# Nanobody variants against a probable dihydroneopterin aldolase

The target was the probable dihydroneopterin aldolase of *Chlamydia pneumoniae*.

Target sequence: MIAIERYQLIISKFRMWLFLGCSVEERHFKQPVLISVTFSYNEVPSACLSDKLSDACCYLEVTSLIEEIANTKPYALIEHLANELFDSLVISFGDKASKIDLEVEKERPPVPNLLNPIKFTISKELCPSPVLSA

Starting nanobody, numbered sequentially along its chain: EVQLVESGGGLVQPGRSLTLSCAASGFLFSLLPYGWYRQAPGKQRELVAAIRKDDIIYADSVKGRFTISRDNAKNSIYLQMNSLRPEDTALYYCARMLTFRLPPENHVWGQGTQVTVSS

Backbone model:
Amino acid sequence: MIAIERYQLIISKFRMWLFLGCSVEERHFKQPVLISVTFSYNEVPSACLSDKLSDACCYLEVTSLIEEIANTKPYALIEHLANELFDSLVISFGDKASKIDLEVEKERPPVPNLLNPIKFTISKELCPSPVLSA
Amino acid sequence: EVQLVESGGGLVQPGRSLTLSCAASGFLFSLLPYGWYRQAPGKQRELVAAIRKDDIIYADSVKGRFTISRDNAKNSIYLQMNSLRPEDTALYYCARMLTFRLPPENHVWGQGTQVTVSS
């Protein structure tokens, strides 16, 4: 049995106003889009010990990167926006985390009678887990 | 705002070497992939080399002759070009890339520096 410590850095619901979607309304008006990122670590991150910003997933860098990607074009599909964001997050921070989770949310989608936001999520393990013996 | 300024181009004889430099500005320099592209007259712009943290990619036509590197302290990307050939003659561009899947029009581009290889 191996004891596994879990550490997370969570950037929750970073709001942007974007043209996102295929409907006439969505092409013409910006809507609130919420972006959440979770970085998970299987071992104590270096930043916990060093207190050096260079050892951390800097959340100002994360949110700036999200803004750069999200503003490249008026995305049609939430899935495509999420995929482009996720690819960039993995490229930029994949060496610092054991897992990255991304959630993209249309906070107020123009869909009649829909009570809750529309979400798309991507999750990826970046390091193989140890083989556990029972 | 990200700006890229290339330098180090020139006229050289075949078999010689040049080093291109790209000075980058911007908050995200150490995080993002950078690359060198080239465009010969009448041809489309093509990737020559790219660097992302620990990963380096070269076009087959330059592998073994060109070396890309990055200095995060100087916010600079370099292309060491050895054993130059006339077919390497092109306008060389530095590019910041956000993702592999976005088309080249979404890159940030420098103005380019000319490399001419001839006798």
């Amino acid at each position: 049995m191996i004891a596994i410590e879990r550490y997370q850095l969570i950037i929750s619901k970073f709001r942007m106003w974007l043209f996102l979607g295929c409907s006439v309304e969505e092409r013409h008006f910006k809507q609130p889009v919420l972006i959440s990122v979770t970085f998970s670590y299987n071992e104590v991150p270096s930043a916990c010990l060093s207190d050096k910003l260079s050892d951390a997933c800097c959340y100002l860098e994360v949110t700036s990167l999200i803004e750069e990607i999200a503003n490249t074009k008026p995305y049609a599909l939430i899935e495509h926006l999420a995929n482009e964001l996720f690819d960039s997050l993995v490229i930029s921070f994949g060496d610092k985390a054991s897992k990255i989770d991304l959630e993209v949310e249309k906070e107020r989608p123009p869909v009649p009678n829909l009570l809750n936001p529309i979400k798309f999520t991507i999750s990826k393990e970046l390091c193989p887990s140890p083989v556990l013996s029972a | 705002e990200v700006q890229l300024v290339e330098s180090g181009g020139g006229l050289v004889q075949p078999g010689r070497s040049l080093t291109l430099s790209c000075a980058a500005s911007g908050f995200l320099f150490s995080l993002l992939p950078y690359g060198w592209y080239r465009q010969a007259p009448g041809k489309q712009r093509e990737l020559v080399a790219a660097i992302r943290k620990d990963d380096i990619i070269y076009a087959d036509s330059v592998k073994g002759r060109f070396t890309i590197s990055r200095d995060n302290a100087k916010n600079s990307i370099y292309l060491q070009m050895n054993s130059l050939r006339p077919e390497d003659t092109a306008l060389y561009y530095c590019a910041r890339m956000l993702t592999f899947r976005l088309p080249p029009e979404n890159h940030v581009w420098g103005q380019g520096t000319q490399v001419t290889v001839s006798s």

All structures and effects on binding described here were computed, not measured.

## CDR2 and CDR3 along the target helices

Trial 1 combined R52Q, L98P and N106Y in the binder. R52 had rested against target I91 and hydrogen-bonded to its backbone, L98 had touched target E68 and I69, and N106 had grazed target T72. The variant scored above the start and became the reference, the design on which further replacements were made and judged. Q52 still lay against I91, P98 met T72, and Y106 covered target T72 and K73, while binder L28 and L32 picked up E68 and binder T99 picked up I69. The new rings may have covered the surface around T72 better, though no replacement was tested alone.

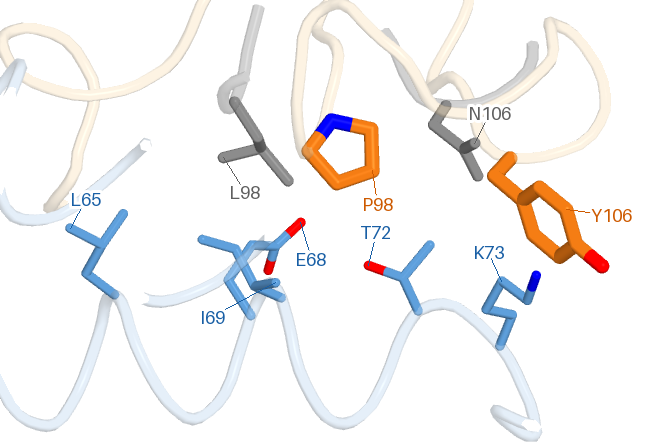
L98P and N106Y near target E68, I69, T72 and K73, with old side chains in gray, new ones in orange and target residues in blue. In every panel, a dashed line is a polar contact in that particular model; the description keeps to bonds found in a majority of the models.

Trial 2 made K53R, R96Y and R101Y. Each old residue had formed salt bridging contacts with the target: K53 with D95, R96 with E68, and R101 with E84 and D87. Predicted binding was far worse. The complex could not be modelled reliably, so no new contacts could be read. Removing positive charges that faced acidic residues was a possible cause.

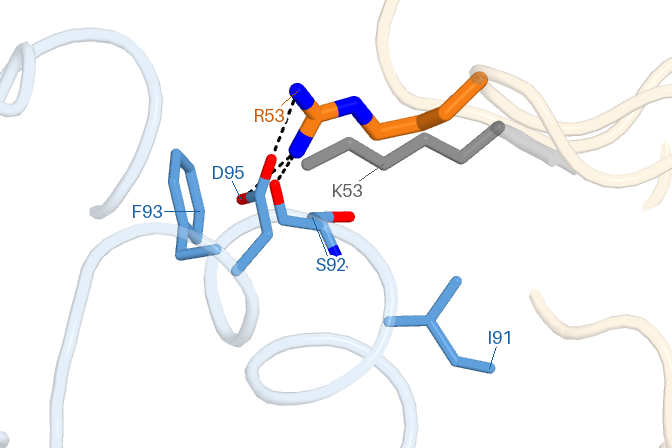
K53R beside target I91, S92 and D95.

Trial 3 paired F100L with R101T. Binder F100 had made no lasting contact, while R101 had paired with target E84 and D87. The modelled interaction got stronger, and this variant became the reference. L100 brushed target I91, T101 hydrogen-bonded to E84, and binder L102 settled against E84 too. A short polar residue may have let the loop sit closer, although the credit could not be divided between the replacements.

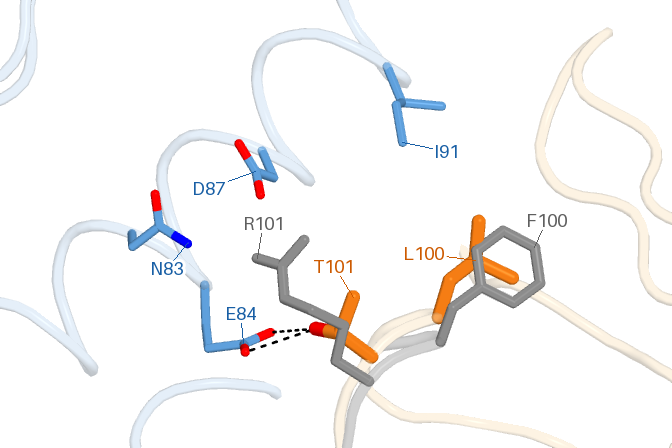
F100L and R101T near target E84, D87 and I91.

In trial 4, L102S replaced a binder leucine that lay against target T72 and E84. It scored below the reference. Serine only skimmed T72, and the binder lost the R96 salt bridge to target E68 and the T99 hydrogen bond to E84. Leucine's nonpolar bulk probably helped seat CDR3.

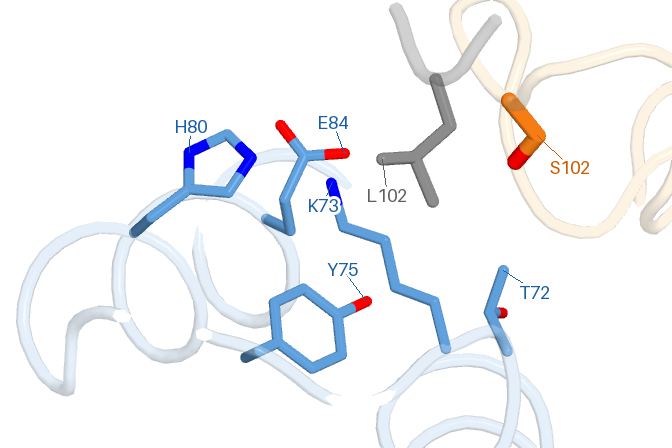
L102S near target T72, Y75 and E84.

Trial 5 introduced D55V, where the binder's aspartate had scarcely reached target I91. The variant was predicted to bind better and was carried forward as the reference. Valine packed against I91, plausibly a better partner for that hydrocarbon side chain than a carboxylate. Binder Q52 also gained a hydrogen bond to target S88, and binder L31 gained a backbone hydrogen bond to target S92 and contact with target F93.

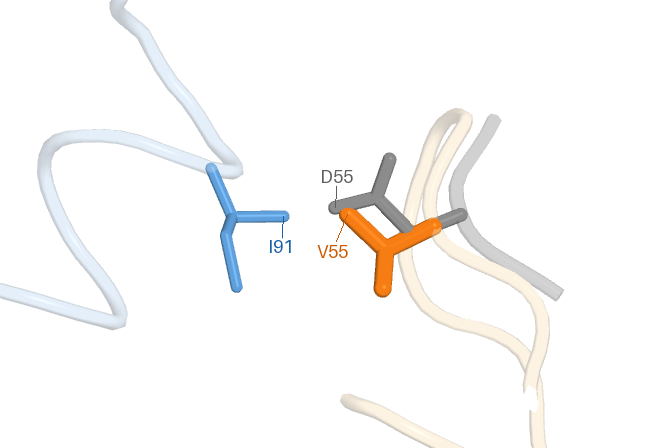
D55V beside target I91.

## The CDR3 tip and the neighbouring loops

Trial 6 joined L102G and P103D. Binder L102 had touched target T72 and E84, whereas P103 had no regular partner. The modelled interaction weakened. Glycine hardly reached E84, D103 found no partner, and binder F27 and L28 lost contacts in CDR1. Losing the leucine side chain and proline's rigidity may have loosened the whole fit.

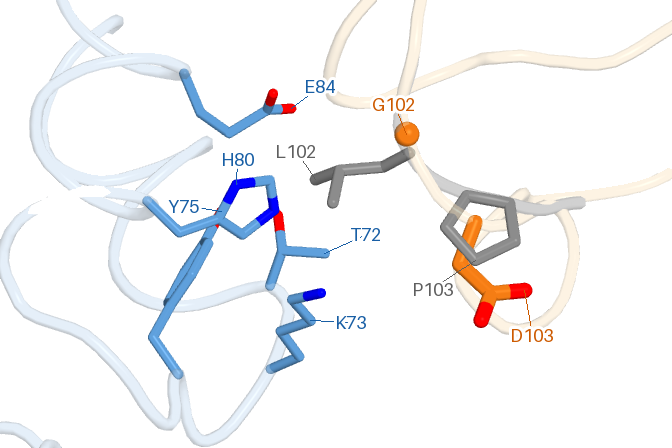
L102G and P103D near target T72, H80 and E84.

Trial 7 tested L28H with T101N. Binder L28 had lain along target S64, L65 and E68, and T101 had hydrogen-bonded to target E84. The pair scored below the reference. H28 hydrogen-bonded to S64 but left L65 and E68, N101 only grazed target E84 and D87, and binder F27 lost its packing. Either the loss of nonpolar contact in CDR1 or the missing bond to E84 could have been responsible.

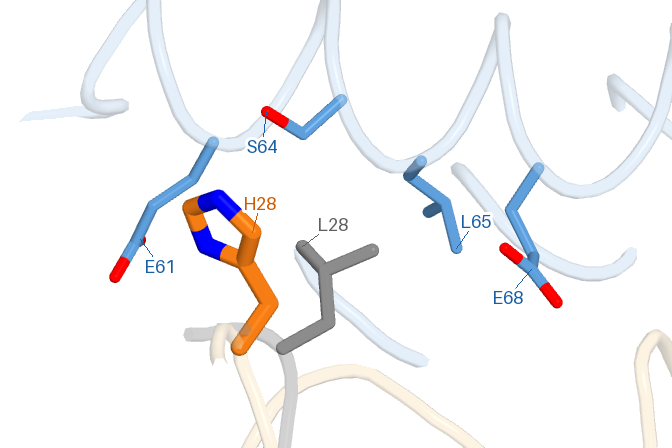
L28H beside target S64, L65 and E68.

Trial 8 combined K53G with P103D. Binder K53 had touched target I91 and S92, bonded to the S92 backbone and formed a salt bridge with target D95; P103 had no steady contact. Binding was predicted to be worse. Glycine kept only a glancing contact with I91, and D103 remained unengaged. The missing lysine was a likely cause, though P103D could have contributed.

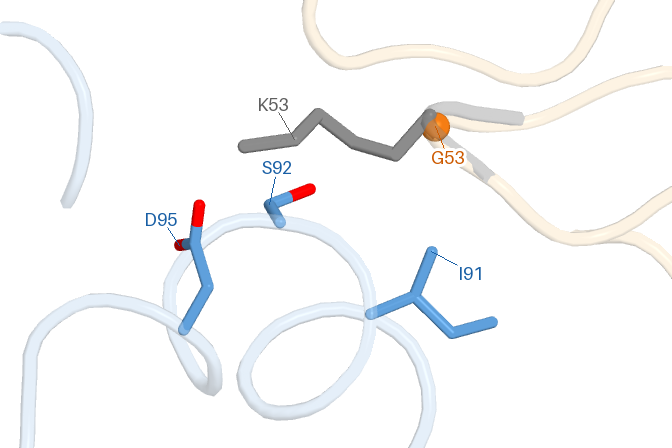
K53G near target I91, S92 and D95.

In trial 9, T101K replaced the binder threonine bonded to target E84. The modelled interaction got weaker. Lysine lay against E84 and formed a salt bridge with target D87, but the hydrogen bond was gone, as was the one from binder Q52 to target S88. The new charge pair apparently did not compensate.

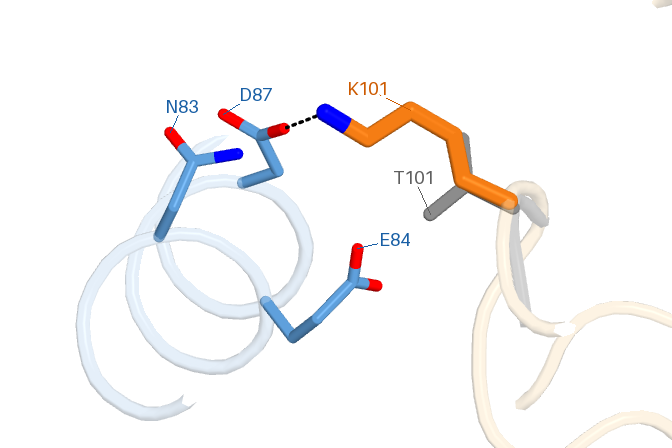
T101K near target N83, E84 and D87.

Trial 10 tried T101Y at the same hydrogen-bonding position. It scored below the reference. The ring rested on target D87 without bonding to target E84. Together with the lysine result, this suggested that a short hydroxyl side chain at E84 was worth more than reaching D87.

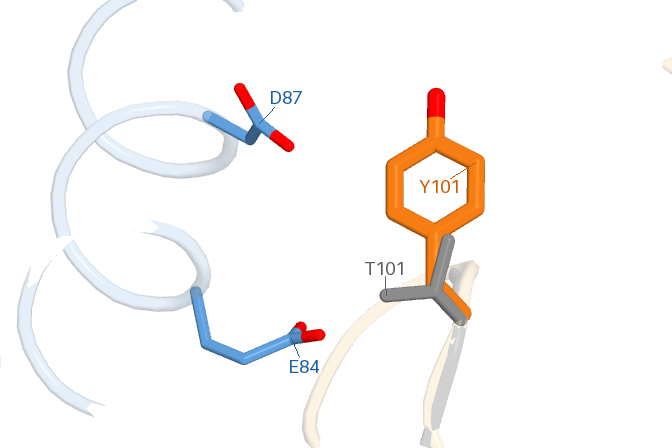
T101Y beside target E84 and D87.

## Around target I91 and T72

Trial 11 made Q52S, where the binder's glutamine had hydrogen-bonded to target S88 and touched target I91. The variant scored far below the reference. Serine lost the bond and barely reached I91, and binder V55 also left I91, although binder D54 moved against it. Glutamine's length seemed to hold this part of CDR2 in position.

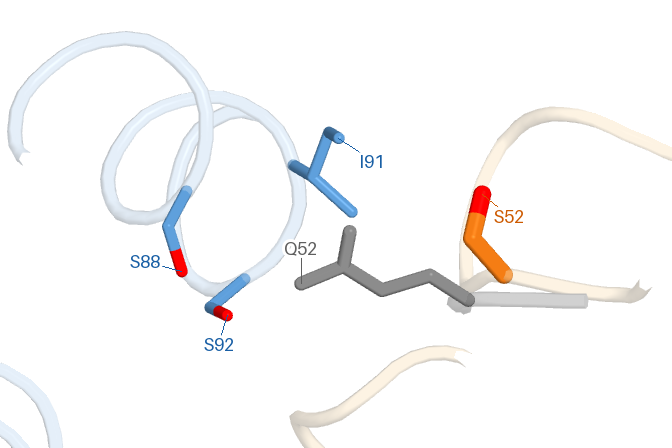
Q52S near target S88, I91 and S92.

Trial 12 repeated L102S, now with V55 present, again removing the binder leucine that touched target T72 and E84. Predicted binding worsened. Serine made no steady contact, and binder T99 no longer packed against E84, supporting the inference that this position needed nonpolar bulk.

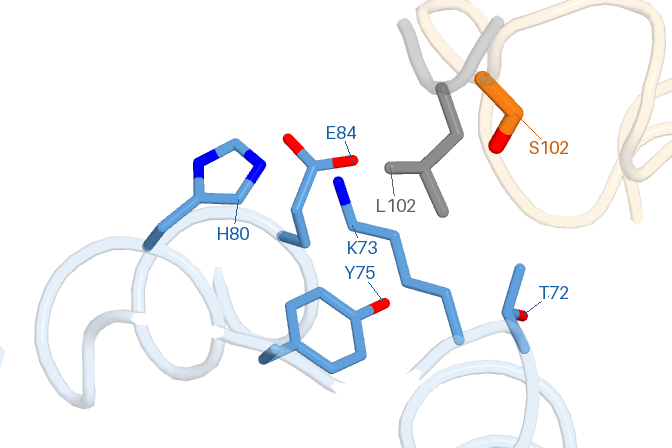
L102S beside target T72, K73 and E84.

In trial 13, Y106F removed the hydroxyl from the binder ring lying on target T72 and K73. The modelled interaction was about unchanged, and the reference kept tyrosine. Phenylalanine touched the same residues, suggesting that the ring did the work and the hydroxyl added little.

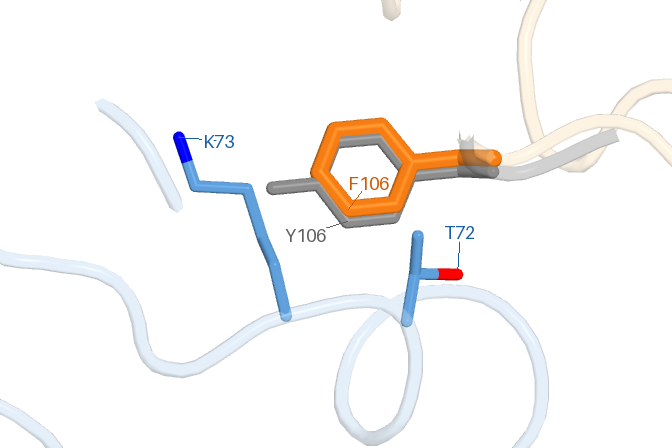
Y106F beside target T72 and K73.

## CDR1 and CDR3, from target E61 to E84

Trial 14 paired L31Y with R96Y. Binder L31 had touched target E61 and F93 and made a backbone hydrogen bond to target S92, while R96 had formed a salt bridge with target E68. The variant was predicted to bind worse. Y31 kept those contacts and added a hydrogen bond to E61, and Y96 hydrogen-bonded to E68, but binder F27 left target L60 and E61. The neutral bonds may not have repaid the lost charge pair and packing.

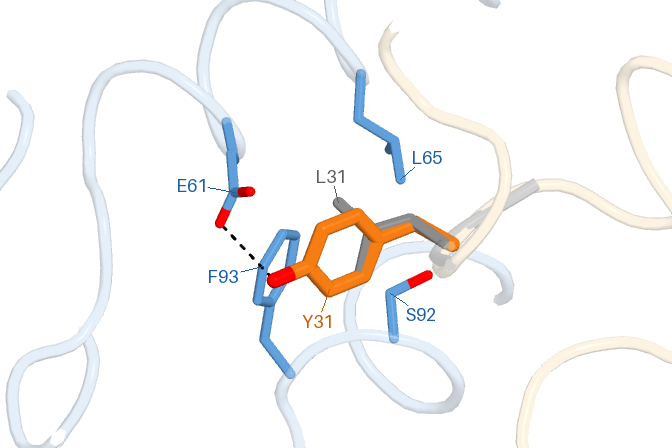
L31Y near target E61, S92 and F93.

Trial 15 made L102T and P103D, replacing the binder leucine against target T72 and E84 and its unengaged neighbour. The result scored below the reference. Threonine only brushed those residues, D103 made no lasting contact, and binder F27 and L28 lost some packing. Threonine was probably too small or polar, though P103D was never tested alone.

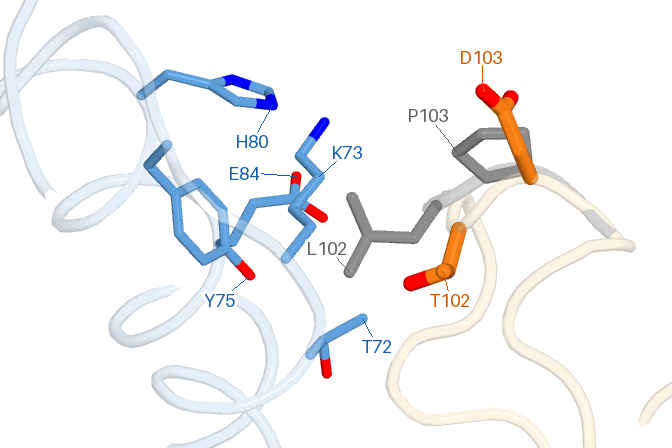
L102T and P103D near target T72, Y75 and E84.

Trial 16 combined L28H and L102Y. Binder L28 had touched target S64, L65 and E68, and L102 had touched target T72 and E84. The modelled interaction became far weaker. Y102 kept leucine's partners, reached target K73 and hydrogen-bonded to target Y75. However, H28 held only S64, binder F27 lost its packing, and like charges drew close: binder K53 to target K96, and binder D54 to target D95. The binder may have shifted unfavourably despite the extra tyrosine contacts, but neither replacement could be blamed alone.

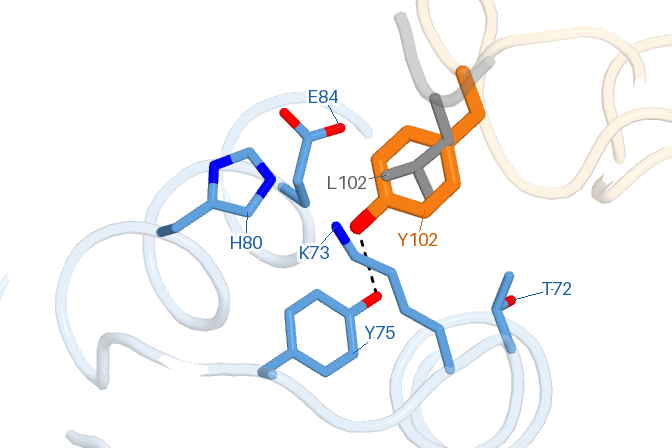
L102Y among target T72, K73, Y75 and E84.

In trial 17, T99Y replaced a binder threonine that touched target I69 and E84 and hydrogen-bonded to the latter. Binding was predicted to be far worse. Tyrosine kept both neighbours but lost the bond, and binder L31 lost its backbone bond to target S92 and its contact with target F93. The ring was probably too large to fit without displacing other loops.

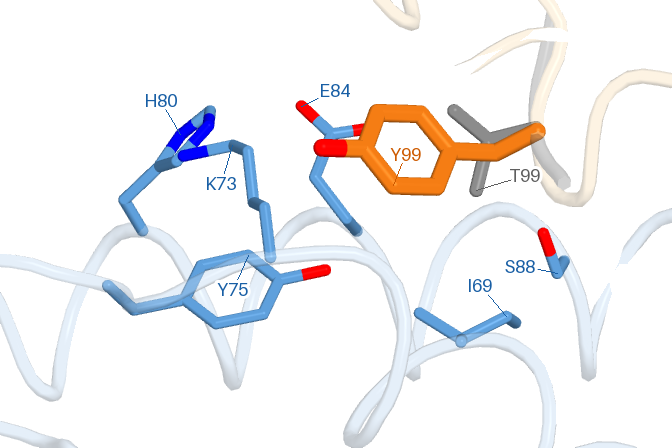
T99Y near target I69, E84 and S88.

## The whole interface

The best design was the reference from trial 5, carrying R52Q, D55V, L98P, F100L, R101T and N106Y. It was predicted to bind far better than the start, and its interface was modelled with confidence.

Final sequence: EVQLVESGGGLVQPGRSLTLSCAASGFLFSLLPYGWYRQAPGKQRELVAAIQKDVIIYADSVKGRFTISRDNAKNSIYLQMNSLRPEDTALYYCARMPTLTLPPEYHVWGQGTQVTVSS

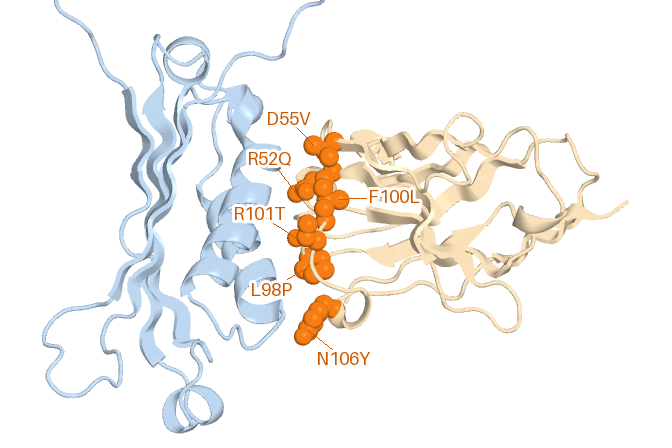
The final complex, with the target in pale blue, the binder in pale orange and side chains that differ from the start as orange spheres.

In CDR1, the predictions favored nonpolar F27, L28, L31 and L32 along the target helix from L60 to E68, although F27 and L32 were never varied. In CDR2, they favored a glutamine at 52 long enough to reach target S88, a lysine at 53 facing target S92 and D95, and a small hydrophobic residue at 55 against target I91.

In CDR3, they favored a positive charge at 96 opposite target E68, compact threonines at 99 and 101 bonded to target E84, and P98, L102 and an aromatic ring at 106 around target T72. The evidence for binder positions 28, 31, 53, 96 and 98 came only from combined replacements.

The predictions argued against shortening binder Q52 or L102, enlarging T99 or T101, and accepting new hydrogen bonds at the expense of CDR1 packing.